Variants of a minibinder against Mycoplasma genitalium dihydrofolate reductase

The starting design is a 78-residue minibinder that rests its third and fourth helices against dihydrofolate reductase from Mycoplasma genitalium. All structures and binding outcomes here are computed, not measured.

Target sequence: MLIAIWAMTQEGLIGNNNTLPWMIKQELAHFKKTTLFQALLMGRKTYESLPKVFEKRTIFLLSKDQNYRFEEKGSEVKVINDFWPLIKSYQANKEKDLFICGGKSVYEQTINECDQLIVSIIKKKYKGDQFLKVDLSKFVLNEVVEFEEFNVNYYRKKQQ

Starting design: MTLAEILTERLRRVVRAIGSTELSNAFERAMRAKAIGRRGLTLTKAQQEQDNRDDQLLFEAARANGFTQSEFIDFLMG

This is the structural model for those sequences.
């Protein structure tokens, strides 16, 4: 299955100068637990921001630079230059999950192909320069898990 | 030394160099919160709210003084 996971404010803010606008330990722990031992798809900037304590994943690192050299962070890394063959492979196999982990461009190109969305909604307002606009009309909200500083919204794709 | 210990000492030096009482107090509270977590104990709601404020203040100071986001998160959760 394809699963997109991200955090945003109620206004859709996801970033500020290539960093998180917020620092919320419980939300980081949610991401860490949810993605442990999973296959992740992410862009280069997202990988470079990934902490070393987020180890033991399989990371498909999207880069058009065939000579890109990445810092080792305790996960297996596979550099790819096109995510469509990967996405189609995980769509065809319901026994395996691929987590879409950004950045903005990756989310925007892939969300409509996802079977599930796991979205943290940050309650406080923050300042930043990167926003995600997504059309959720193809998804149904199935569950909300409440935390003090954020909620986690679980969506599934509508069956037609 | 572990990576978390290295980053803790590096952040301590940043906090000392800035010399803010508010930041020094935030750092010491954050260190106590980490110690509580290592013992498997849970913060109260008030302690959690304070820890979140302290973590945000420390993150801003660390970023301004040469920490990457990944380094700060490795300090925070390491």
């Amino acid at each position: 299955m394809l699963i997109a996971i991200w955090a945003m404010t109620q206004e859709g803010l996801i970033g500020n100068n290539n960093t998180l606008p917020w620092m919320i330990k419980q939300e980081l722990a949610h991401f860490k637990k949810t993605t442990l031992f999973q296959a992740l798809l992410m862009g280069r900037k997202t990988y470079e921001s990934l902490p070393k304590v987020f180890e033991k994943r399989t990371i498909f690192l999207l880069s058009k630079d065939q000579n890109y050299r990445f810092e080792e962070k305790g996960s297996e890394v596979k550099v790819i230059n096109d995510f469509w063959p990967l996405i189609k492979s995980y769509q065809a196999n319901k026994e395996k999950d691929l987590f879409i982990c950004g950045g903005k461009s990756v989310y925007e190109q892939t969300i409509n192909e996802c079977d599930q969305l796991i979205v943290s909604i940050i309650k406080k307002k923050y300042k930043g320069d990167q926003f995600l606009k997504v059309d959720l009309s193809k998804f149904v909200l199935n569950e909300v898990v409440e935390f003090e500083e954020f909620n986690v919204n679980y969506y599934r794709k509508k069956q037609q | 030394m572990t990576l978390a210990e290295i980053l803790t000492e590096r952040l301590r030096r940043v906090v000392r160099a800035i010399g803010s009482t508010e930041l020094s107090n935030a750092f010491e509270r954050a260190m106590r919160a980490k110690a509580i977590g290592r013992r498997g104990l849970t913060l109260t709601k008030a302690q959690q709210e304070q820890d979140n404020r302290d973590d945000q203040l420390l993150f801003e100071a660390a970023r301004a003084n040469g920490f990457t986001q990944s380094e700060f998160i490795d300090f925070l959760m390491g």

Binder helix 4 lays F72, I73, L76 and M77 across a largely nonpolar target patch that includes M23, L28, P51 and F54. Helix 3 adds mostly polar contacts, among them a salt bridge from its D51 to target K25. Each design below makes one swap in the parent sequence, meaning the best design so far.

1. As a variant of the parent sequence, F59Y is predicted to be a slightly stronger binder. Phenylalanine at this helix 3 position touches target M23. Tyrosine keeps that contact, reaches target W22 and hydrogen-bonds to the backbone of target L20, so its hydroxyl may account for the gain. The swap is carried forward.

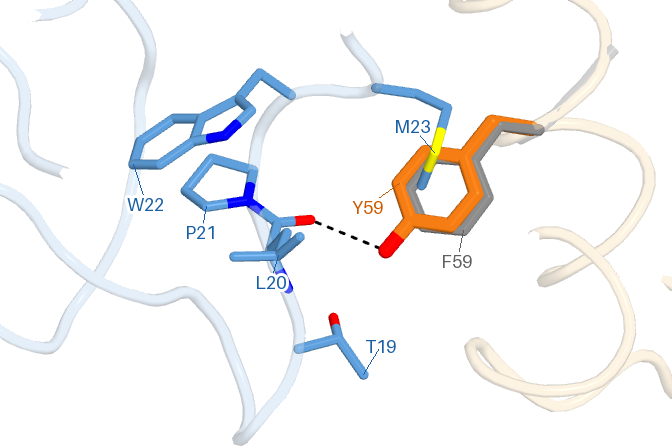
F59Y beside target T19, L20, P21, W22 and M23, with the old side chain gray, the new one orange and target residues blue. Dashes in these pictures mark polar contacts in a single prediction; a bond that most other predictions lack is treated as absent in the text.

2. Against the target, F72I makes for a far worse binder in the predictions. The helix 4 phenylalanine leans on target M23, whereas isoleucine finds no lasting contact. The shorter, branched side chain probably cannot span the gap, and new helix 3 contacts do not compensate.

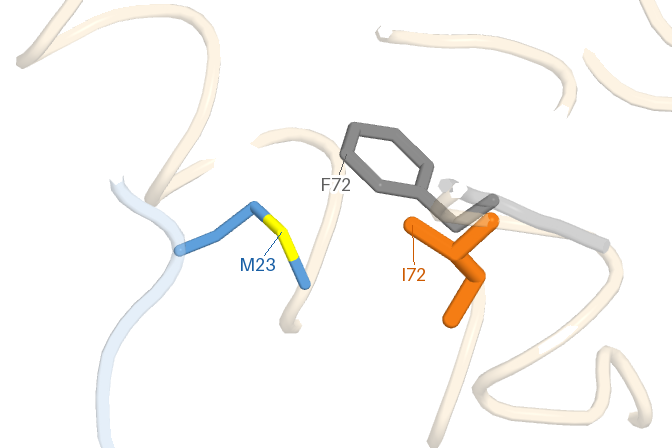
F72I beside target M23.

3. The L76W form is expected to grip the target about as tightly as the parent sequence. Leucine on helix 4 meets target M23 and K25; tryptophan adds target I24 and L28, and its backbone hydrogen-bonds to K25. The D51 salt bridge and a hydrogen bond from binder N52 to target E149 disappear, perhaps cancelling the gain. Leucine stays.

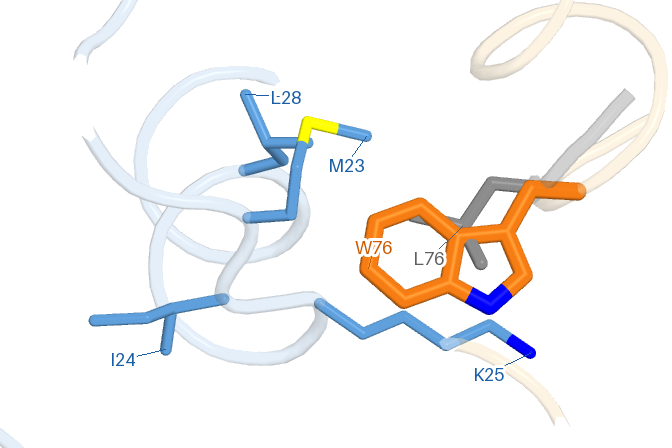
L76W with target M23, I24, K25 and L28.

4. For L76D, computed affinity is far lower than for the parent sequence. Leucine sits against target M23 and K25, but with aspartate the binder cannot be placed reliably. Burying a charge against methionine is a likely cost, even with a lysine nearby.

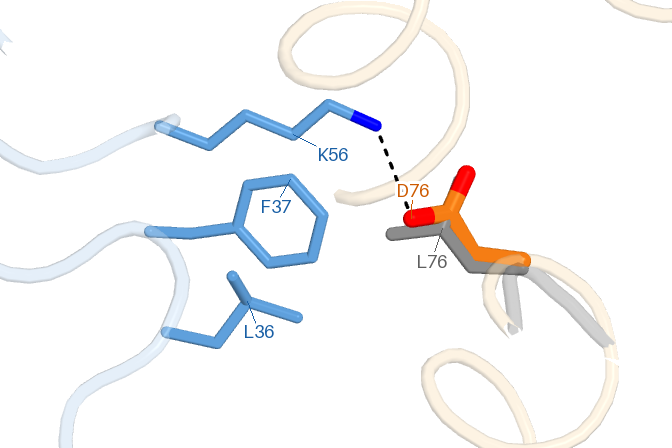
L76D, with the old binder laid onto the new pose and target L36, F37 and K56 drawn.

5. I73W is modelled as a much weaker binder than the parent sequence. On helix 4, tryptophan retains isoleucine's contacts with target M23, L28 and P51 and adds I24. However, binder Q56 loses its hold on target P21 and W22, and other helix 3 contacts rearrange, suggesting that the bulky ring shifts how the binder sits.

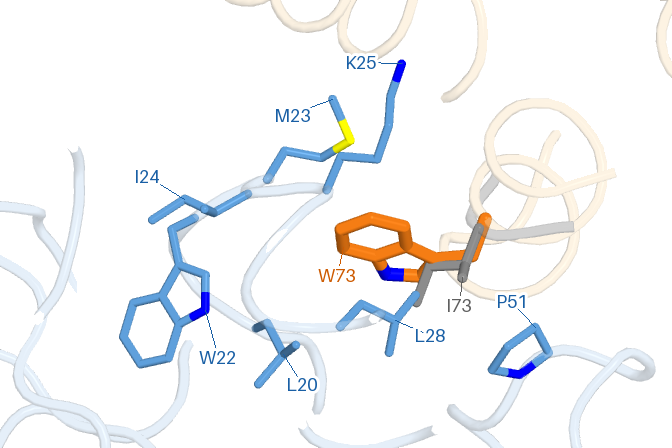
I73W among target L20, W22, M23, I24, K25, L28 and P51.

6. Q69L leaves predicted binding essentially unchanged. The helix 4 glutamine touches target T19 and L20 and hydrogen-bonds to the L20 backbone, while leucine keeps only the packing against L20. New salt bridges, from binder K45 and D55 to target E148 and K25 respectively, may offset the loss. Glutamine stays.

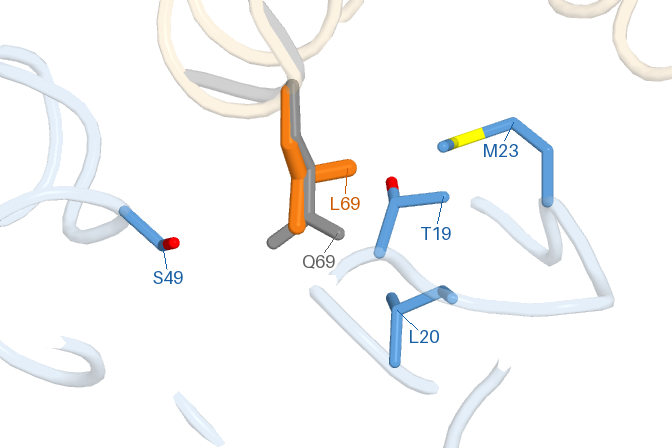
Q69L with target T19, L20, M23 and S49.

7. The M77F form is predicted to grip the target less tightly. Methionine on helix 4 fits against target L28, A29 and F54. Phenylalanine gains target K25, K32 and V53 but misses F54, while binder D51 and L76 both lose contact with K25. The rigid ring may fit this recess poorly.

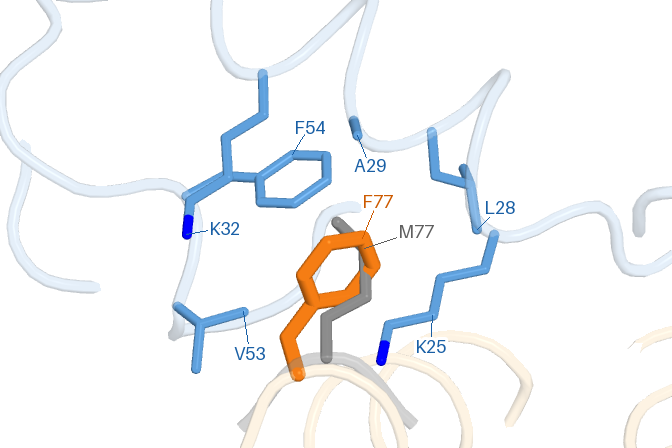
M77F with target K25, L28, A29, K32, V53 and F54.

8. With D74E, computed affinity is slightly lower. The helix 4 aspartate lies against target P51 and K52 and hydrogen-bonds to the backbone of K52 and V53. Glutamate preserves all this and adds packing against V53, although binder L3 leaves target K52. The contacts do not clearly explain the small drop.

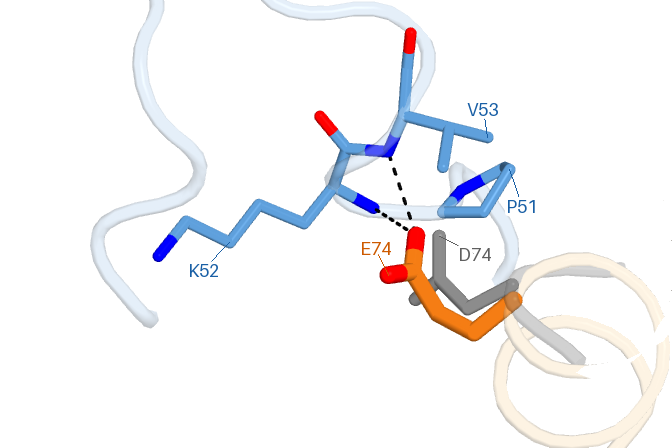
D74E beside target P51, K52 and V53.

9. As a variant of the parent sequence, Q56I is expected to be a far weaker binder. Glutamine on helix 3 hydrogen-bonds to the backbone of target P21 and M23 and touches W22. With isoleucine, no dependable binding arrangement emerges. Its side chain cannot form those bonds, and its branched shape may also crowd the target loop.

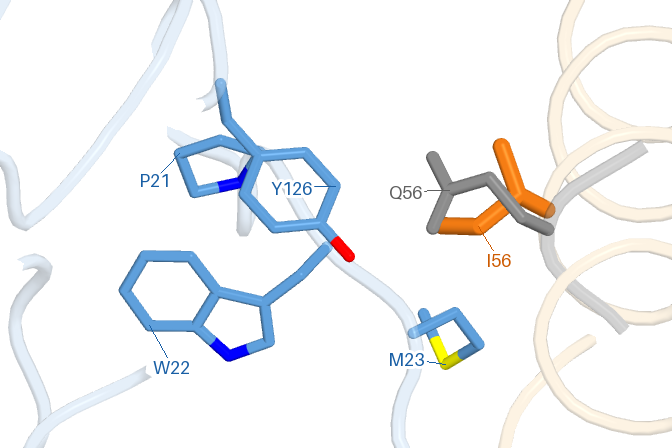
Q56I with target P21, W22, M23 and Y126.

10. D74Q makes for a roughly unchanged binder in the predictions. Like aspartate, glutamine hydrogen-bonds to the backbone of target K52 and V53, which suggests that the negative charge is dispensable. Binder L3 leaves target K52 here too, so that loss alone seems harmless. Aspartate stays.

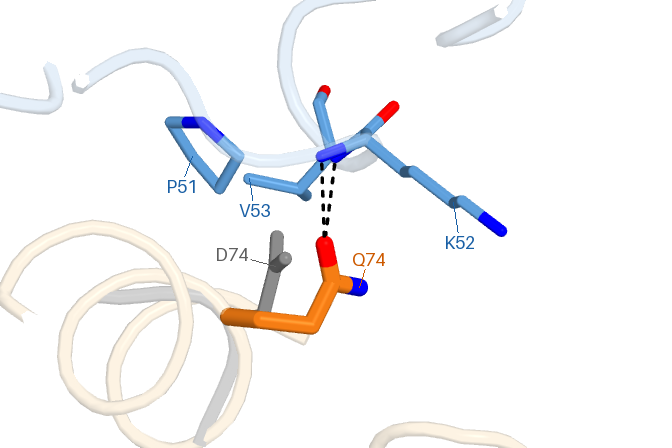
D74Q beside target P51, K52 and V53.

11. The D74M form is modelled as gripping the target less tightly. Methionine covers target P51, K52 and V53 but lacks the hydrogen bonds to their loop that aspartate, glutamate and glutamine share. Leaving the target backbone without a polar partner is the likely cost.

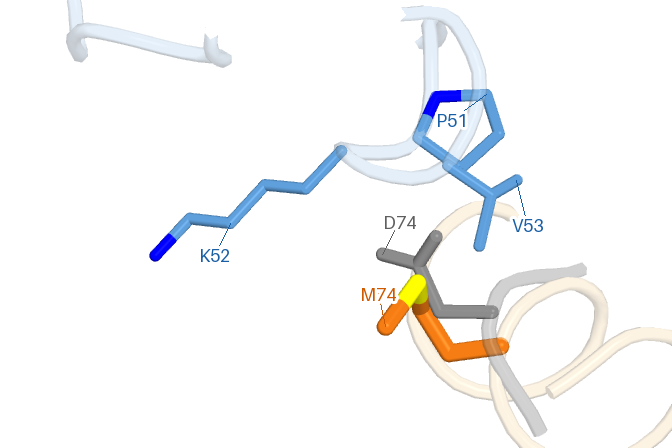
D74M beside target P51, K52 and V53.

12. For S70A, predicted affinity is higher than for the parent sequence. Serine on helix 4 touches target S49 and P51, and alanine touches only S49, so the contacts do not explain the gain. Alanine may help by favoring the helix or by removing a hydroxyl that has no hydrogen bond to the target. The swap is carried forward.

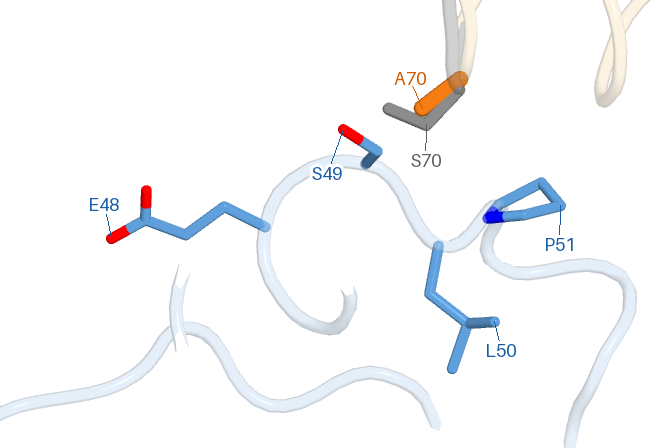
S70A with target E48, S49, L50 and P51.

13. M77L is computed to be a stronger binder than the parent sequence. Leucine keeps methionine's contacts with target L28 and F54, trades A29 for K25 and V53, and hydrogen-bonds through its own backbone to target K32. A closer fit here apparently outweighs losses on helix 3, where Q56 releases target P21 and W22, and Y59 loses its bond to target L20. The swap is carried forward.

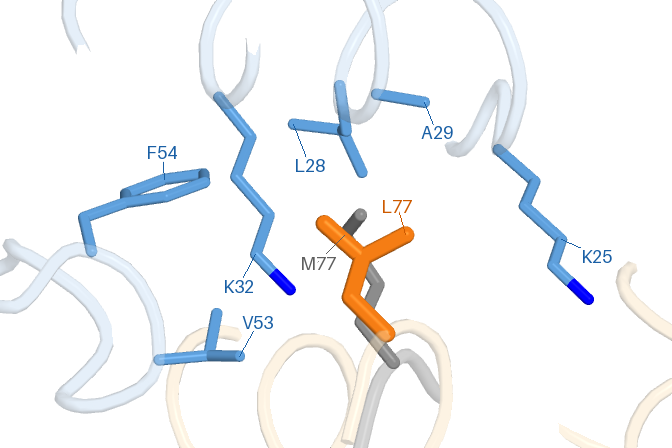
M77L with target K25, L28, A29, K32, V53 and F54.

14. Against the target, Q69E makes for a worse predicted binder. Glutamate keeps glutamine's contacts with target T19 and L20, hydrogen bond included, but not the one with target M23 seen in the parent sequence. Binder D51 also loses its salt bridge, and L77 its bond to target K32. Since leucine is tolerated here, the added charge is a plausible cause.

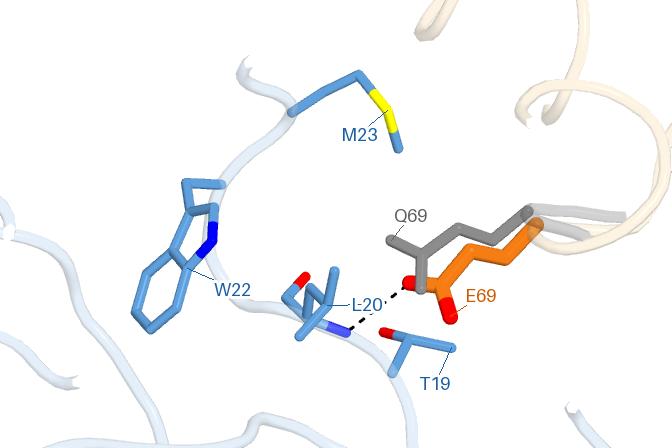
Q69E with target T19, L20, W22 and M23.

The best design overall combines F59Y, S70A and M77L. It is predicted to bind far better than the starting design, and its interface is modelled with confidence.

Final sequence: MTLAEILTERLRRVVRAIGSTELSNAFERAMRAKAIGRRGLTLTKAQQEQDNRDDQLLYEAARANGFTQAEFIDFLLG

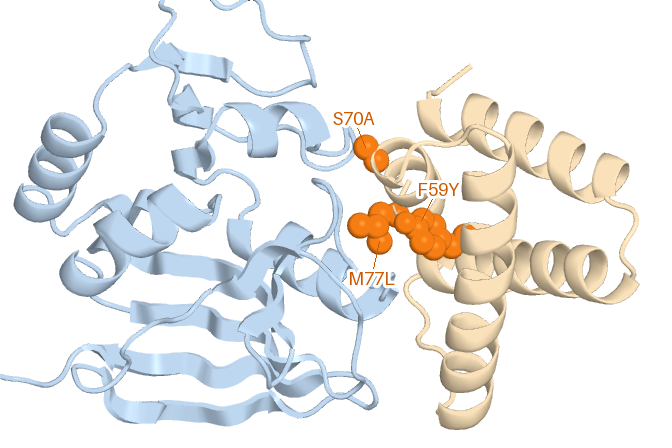
The whole final complex, with the target pale blue, the binder pale orange and the side chains that differ from the start as orange spheres.

The predictions favor a binder whose helix 4 covers target M23, L28, P51 and F54 with nonpolar side chains of matching shape: phenylalanine at 72, isoleucine at 73, leucine or tryptophan at 76, and leucine at 77. Around this core, they favor alanine at 70, an uncharged residue at 69, and aspartate or glutamine at 74 to hydrogen-bond to the target backbone. On helix 3, tyrosine has a slight edge at 59, and glutamine is strongly preferred to isoleucine at 56, although Q56 has no steady target contact in the final design.

The swaps to avoid, on these predictions, are those that bring a negative charge to 69 or 76, a bulky ring to 73 or 77, a shorter branched side chain to 72, or a nonpolar one to 56 or 74. Touching more of the target does not by itself improve predicted binding.